# A nanobody against a bacterial S23 ribosomal protein

The target is a bacterial S23 ribosomal protein: MAGKDYRDLIVWQKAMQLTIDVYNLIRQLPLEEKYALSDQMRRSAISIPSNIAEGNARESKRDTNHFLHIAQGSRAELETQLELCLRIGYLSETQLKETLSLSDEVGRMLAGLIKSLKSNL

The starting nanobody, numbered sequentially along its chain, is: EVQLVESGGGLVQAGGSLRLSCVASGIPISDLAIAWYRQPPGNERDWVATIIDDDIFYADSVKGRFTVSRDNAKNTLYLQMNSLEPEDTATYYCWDEINVIWGQGTLVTVSS

Predicted starting complex, target first:
Amino acid sequence: MAGKDYRDLIVWQKAMQLTIDVYNLIRQLPLEEKYALSDQMRRSAISIPSNIAEGNARESKRDTNHFLHIAQGSRAELETQLELCLRIGYLSETQLKETLSLSDEVGRMLAGLIKSLKSNL
Amino acid sequence: EVQLVESGGGLVQAGGSLRLSCVASGIPISDLAIAWYRQPPGNERDWVATIIDDDIFYADSVKGRFTVSRDNAKNTLYLQMNSLEPEDTATYYCWDEINVIWGQGTLVTVSS
């Protein structure tokens, strides 16, 4: 069966890499943030590929679209947290550049998929 | 029913060029989220490029050498491959992310 597998979705693969990149960045944050900003960033990052996978498992395109919107919202939350890292001084623009670029790429992919699914509702 | 048929593969010398086609039927290609993937011999499928709406995304390994274009009148997606290298040898597939449809693939062999 040519089944639907979220692992074949490039947006899921990119979201997984984004999550890994965030985990690497978190190692540079002070220990005092372990249960605060660092914890929130892990949760936001994990939520992105998780909701992409959840949406892909749904049979209705409306449900799929719903979870892609949740993934997009989690991405915006993560970007806010990355911006906080910059403004607080935990991370530099150079340290964040590739992660923010990947986040933008994931966001544009999500927006396009949401639009394509909407045209099929 | 949506169908995708790839064509244009063949044997080419390193440094050469090829253009692959992916013809869609059953739905306007402009409504699809379509990707090119490739599977090198004995390896897993690798992502090459994706077009979603008007945005085009490329794998780092092909940036600057490969170009995706779309001809809505012919319902066709193209992959223009320039400066080909032996590691570009693979079966190339187009894939519809929305309807989860793969084409049958077209073989590209790049010789030294």

Every structure and binding outcome here is a computational prediction, not a measurement.

## Along the target's C-terminal helix

Q: What does I52→M do in the binder's CDR2?

A: The candidate ranks level with the starting design, which remains the running best. Methionine lies against the target's M109, G112 and L113, just as isoleucine does, so the more flexible chain finds no new partner. The backbone of binder D31 picks up a hydrogen bond to target S116, without apparent benefit.

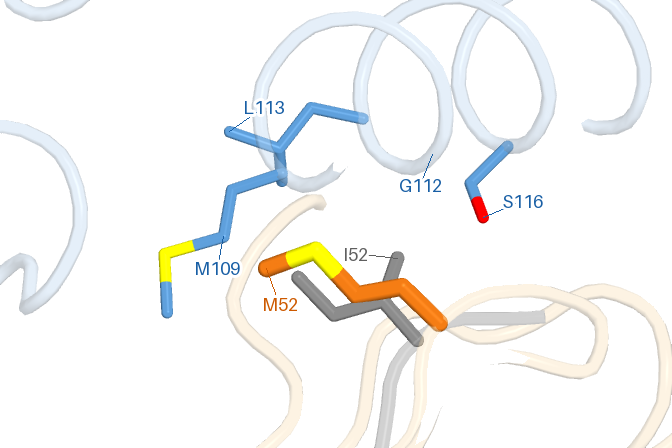
Binder I52→M is shown with the old side chain in gray, the new one in orange, and target M109, G112, L113 and S116 in blue. In every panel, a dashed line is a polar contact in that particular model; a bond that most other predictions lack is treated as absent in the text.

Q: How does D31→L fare in CDR1?

A: The ranking hardly moves, and D31 stays. Aspartate only grazes target S116 and N120, while leucine hydrogen-bonds to them through its backbone, which needs no particular side chain. A salt bridge also appears between binder R45 and target D8.

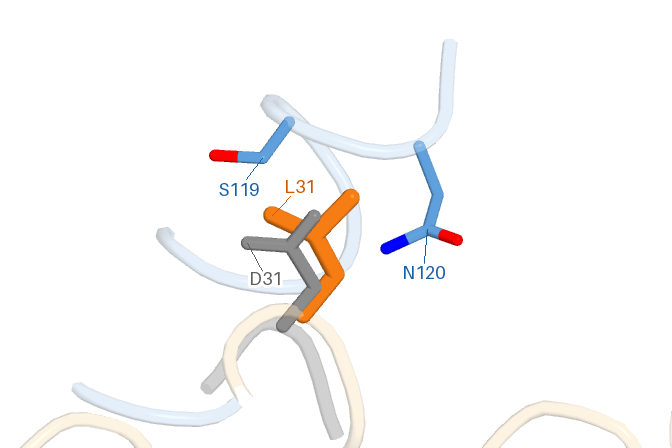
Binder D31→L is shown near target S119 and N120.

Q: What about I98→F in CDR3?

A: This candidate ranks lower and is dropped. Isoleucine rests on target S116 and L117, whereas phenylalanine contacts L113 and L117. Binder D31 gains its backbone bond to S116, but binder W95 loses its packing on target D8. The larger ring may be nudging CDR3 out of place.

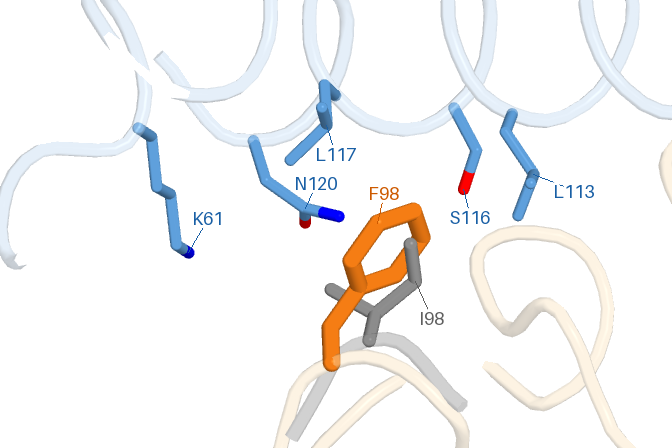
Binder I98→F is shown with target K61, L113, S116, L117 and N120.

Q: What follows from D55→M in CDR2?

A: Predicted stability is about unchanged, so D55 remains. Its salt bridge with target R108 gives way to methionine packing on the same residue. Arginine has a long hydrocarbon stem as well as a charged tip, and either seems a workable partner.

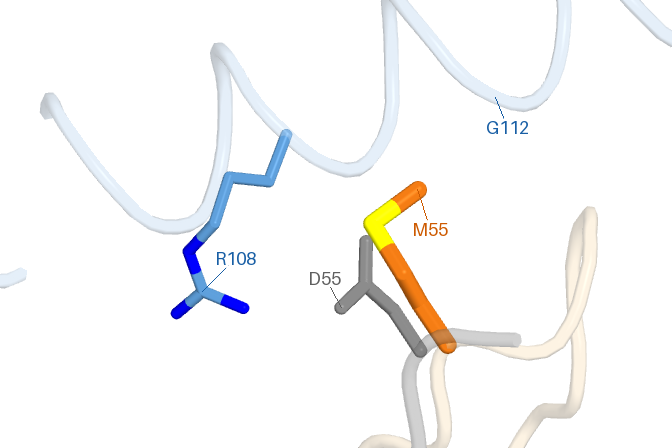
Binder D55→M is shown beside target R108 and G112.

Q: And F57→L, in the same loop?

A: It ranks far lower and is discarded. Phenylalanine lies across target E105, R108 and M109, but with leucine the prediction cannot place the binder reliably. A broad, flat ring probably covers these long side chains in a way that a smaller, branched one cannot.

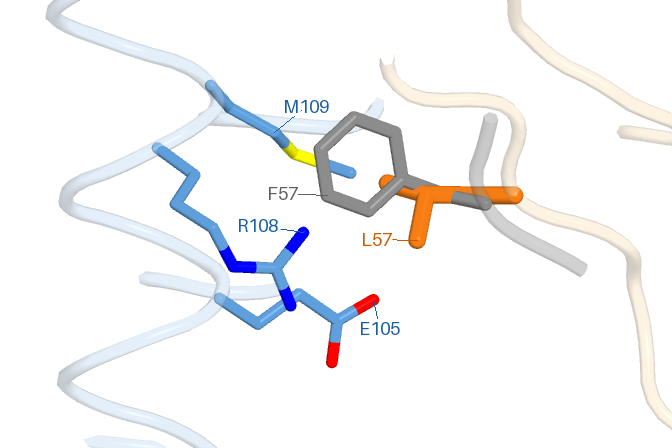
Binder F57→L is shown with target E105, R108 and M109.

## CDR2 and CDR3 around target K115 and L117

Q: What does D53→P do in CDR2?

A: The replacement is predicted to stabilize the complex, and the candidate becomes the running best. Aspartate packs against target K115 and forms a salt bridge with it. Proline keeps the packing, while neighbouring binder D54 takes over the bridge. Proline restricts the backbone, so it may hold the loop in a shape that suits this pairing.

Further off, the binder gains hydrogen bonds from the D31 backbone to target S116 and from Y37 to the backbone of target I10. Binder I52, however, loses touch with target M109 and L113.

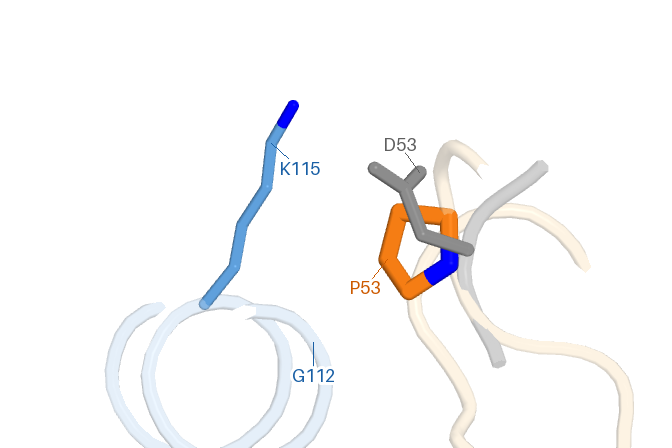
Binder D53→P is shown near target G112 and K115.

Q: How does I52→M fare with P53 in place?

A: Now it ranks higher, and M52 joins the running best. Isoleucine here reaches only target G112, while methionine spans M109, G112 and L113. Binder D54 adds packing on target K115, and binder W102 on target M1. The longer chain seems to recover what the proline cost, which would explain why the same replacement made no difference earlier.

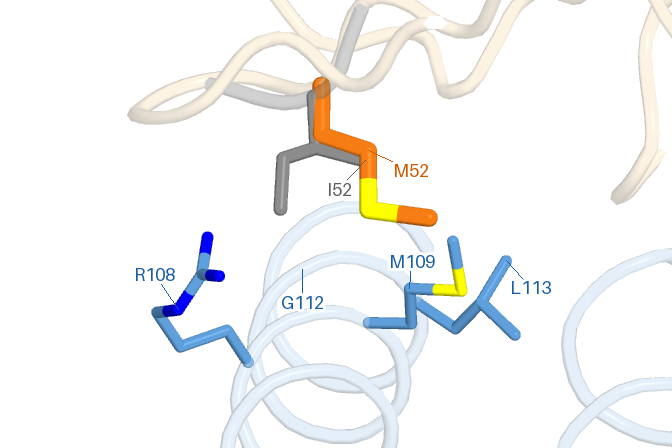
Binder I52→M is shown with target R108, M109, G112 and L113.

Q: What happens with I98→V in CDR3?

A: The two designs rank about equally, and I98 is retained. Isoleucine now contacts target L117, and valine contacts S116 as well. Both branch at the beta carbon, close to the backbone, and that shared shape may matter more than their length.

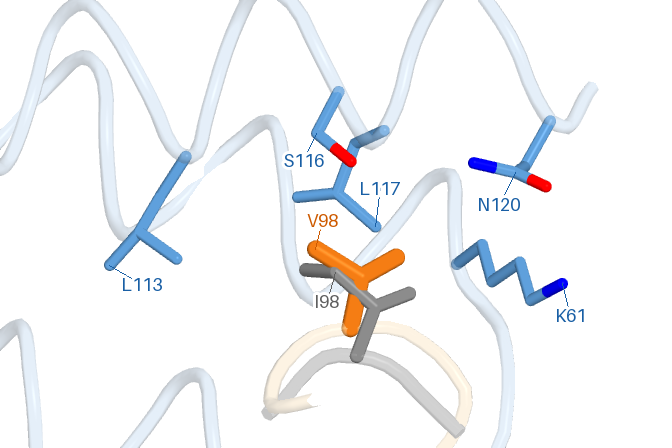
Binder I98→V is shown with target K61, L113, S116, L117 and N120.

Q: What is the effect of D54→Y in CDR2?

A: Tyrosine is predicted to destabilize the complex, so D54 stays. The ring still packs on target K115 but has no negative charge to sustain the salt bridge. Binder W102 also leaves target M1. The lost charge pairing is the likeliest cause.

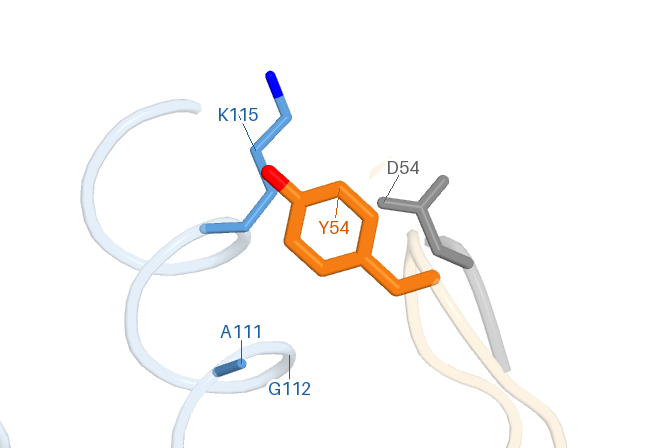
Binder D54→Y is shown with target A111, G112 and K115.

Q: What about M52→Q in CDR2 together with I98→T in CDR3?

A: The pair leaves the ranking much as it was and is not adopted. Glutamine keeps methionine's packing on target M109 and G112, gives up L113, and hydrogen-bonds to the M109 backbone. Threonine rests on target L117 as isoleucine does, and binder W102 loses target M1. Polar side chains of similar shape seem tolerable, although opposing effects could be cancelling.

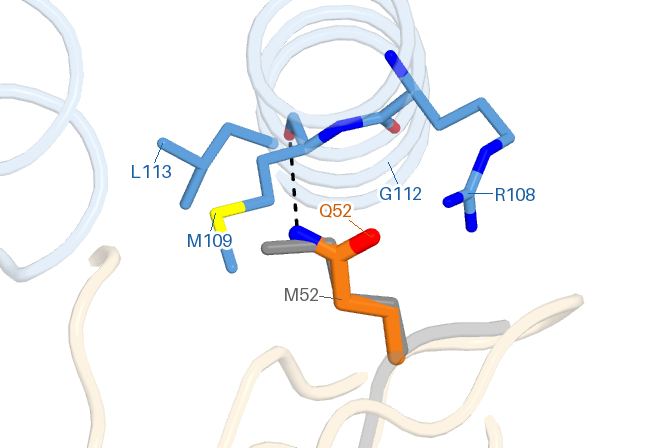
Binder M52→Q is shown with target R108, M109, G112 and L113.

## The target's N-terminal stretch

Q: What does V100→I do in CDR3?

A: It ranks neither higher nor lower to any real degree, and V100 stays for now. The contact moves from target K4 to G3. Binder P53 gains packing on target S116, while binder W95 loses it on D8 and L9, so gains and losses may balance.

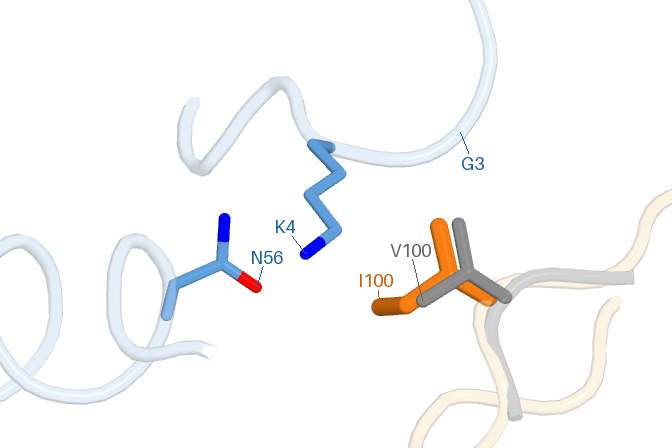
Binder V100→I is shown near target G3, K4 and N56.

Q: And if V100→I is combined with T50→F in CDR2?

A: This candidate ranks higher, and both replacements enter the running best. Threonine scarcely reaches target I10, but phenylalanine packs against I10 and M109, linking nonpolar side chains far apart in sequence. I100 again trades target K4 for G3. Since V100→I alone was neutral, the ring probably supplies the gain, though the two may cooperate.

Nearby, binder Y37 packs on target I10 and swaps its hydrogen bond to that residue's backbone for one to Q13, while binder E97 bonds to the I10 backbone. Binder W47 loses its contact with target M109, and binder A33 its backbone bond to S116.

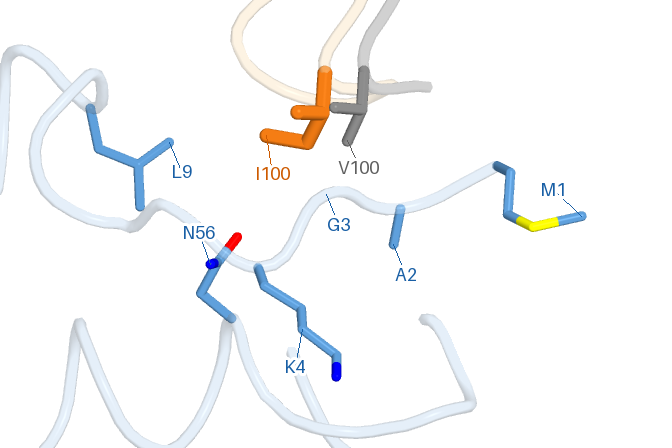
Binder V100→I is shown with target M1, A2, G3, K4, L9 and N56.

Q: How do A35→P in CDR1 and I98→L in CDR3 fare together?

A: They are predicted to destabilize the complex, and neither is kept. Proline packs on target I10, which alanine only brushes. Leucine keeps isoleucine's hold on target L113 and L117 but loses S116. Binder A33 regains its bond to S116, yet binder Y37, W95 and E97 lose their respective bond to target Q13, packing on D8 and packing on I10. Proline could distort its strand, or leucine's different branching could shift CDR3; this candidate cannot separate the two.

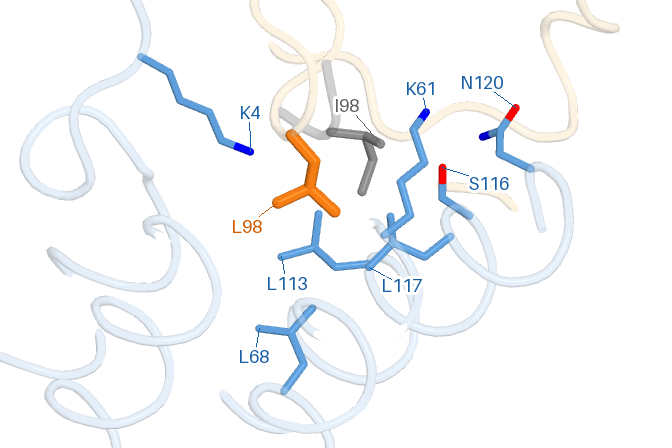
Binder I98→L is shown with target K4, K61, L68, L113, S116, L117 and N120.

## CDR1 and the base of CDR3

Q: What comes of A33→Y in CDR1?

A: The candidate ranks far lower and is set aside. Alanine sits just within reach of target L113 and S116. Tyrosine packs on these and on G112, and hydrogen-bonds to the G112 backbone. However, binder D31 loses its contacts with target S116 and S119, and binder M52 comes off L113. The ring probably crowds a close approach to the helix, making its own contacts at its neighbours' expense.

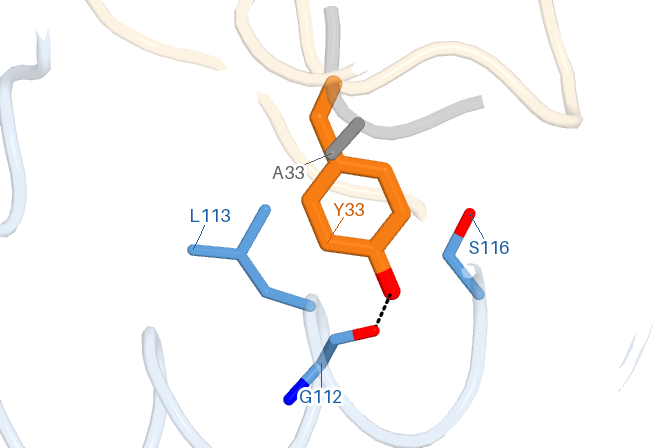
Binder A33→Y is shown with target G112, L113 and S116.

Q: What about L32→F, one position earlier?

A: No real change in stability is predicted, and L32 remains. Both side chains only skim target S116, so the ring seems to have little to work with. Binder W95 adds a hydrogen bond to the backbone of target D8 without lifting the ranking.

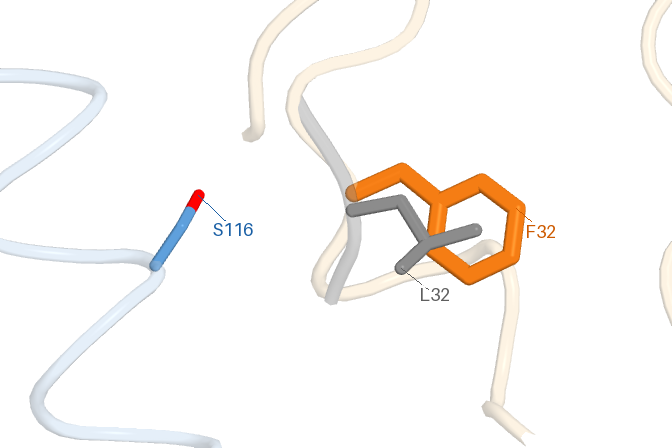
Binder L32→F is shown near target S116.

Q: What do W95→K and E97→K do in CDR3?

A: Together they are predicted to destabilize the complex greatly, and the running best stands. Tryptophan packs on target D8, whereas K95 finds no lasting partner. Glutamate packs on target L9, I10 and L113 and bonds to the backbones of I10 and V11, but K97 merely grazes L9. A carboxylate can accept hydrogen bonds from backbone NH groups and lysine cannot, which may explain part of the drop, though neither replacement is tested alone.

Binder Y37, I98 and N99 also lose contacts with target Q13, S116 and K61, respectively. New contacts from binder A33 to target S116 and binder F50 to L113 do not compensate.

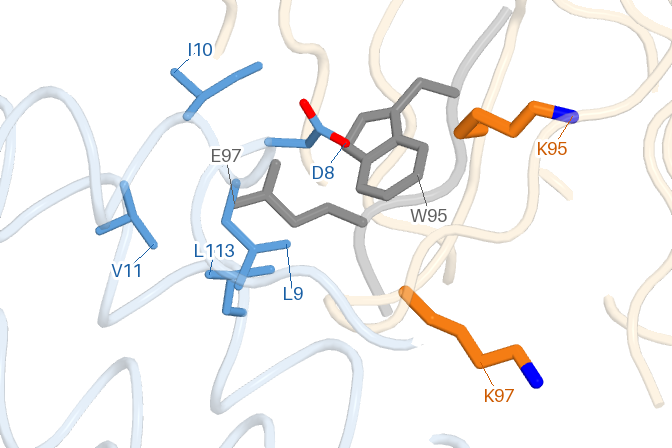
Binder W95→K and E97→K are shown with target D8, L9, I10, V11 and L113.

## The interface as a whole

The best design carries T50→F, I52→M, D53→P and V100→I. It ranks far higher than the start, and its interface is predicted with confidence.

Its sequence is: EVQLVESGGGLVQAGGSLRLSCVASGIPISDLAIAWYRQPPGNERDWVAFIMPDDIFYADSVKGRFTVSRDNAKNTLYLQMNSLEPEDTATYYCWDEINIIWGQGTLVTVSS

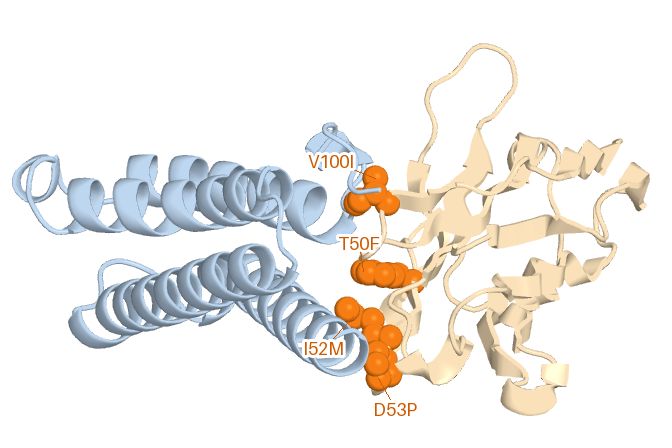
The final complex is shown with the target in pale blue, the binder in pale orange, and side chains that differ from the start as orange spheres.

The predictions favor a binder that grips both the target's N-terminal stretch and its C-terminal helix. They favor aromatic rings at binder position 57, over target E105, R108 and M109, and at 50, between target I10 and M109. In CDR2, proline at 53 goes well with a long side chain at 52 and an aspartate at 54 facing target K115. Binder Y37, W47, W95 and E97 cover the target from D8 to K14, and a beta-branched residue at 98 suits target L117.

Binder positions 31, 32, 55 and 100 appear more forgiving. The predictions argue against large rings at 33 or 98, leucine at 57, losing the charge at 54, combining P35 with L98, and putting lysines at both 95 and 97.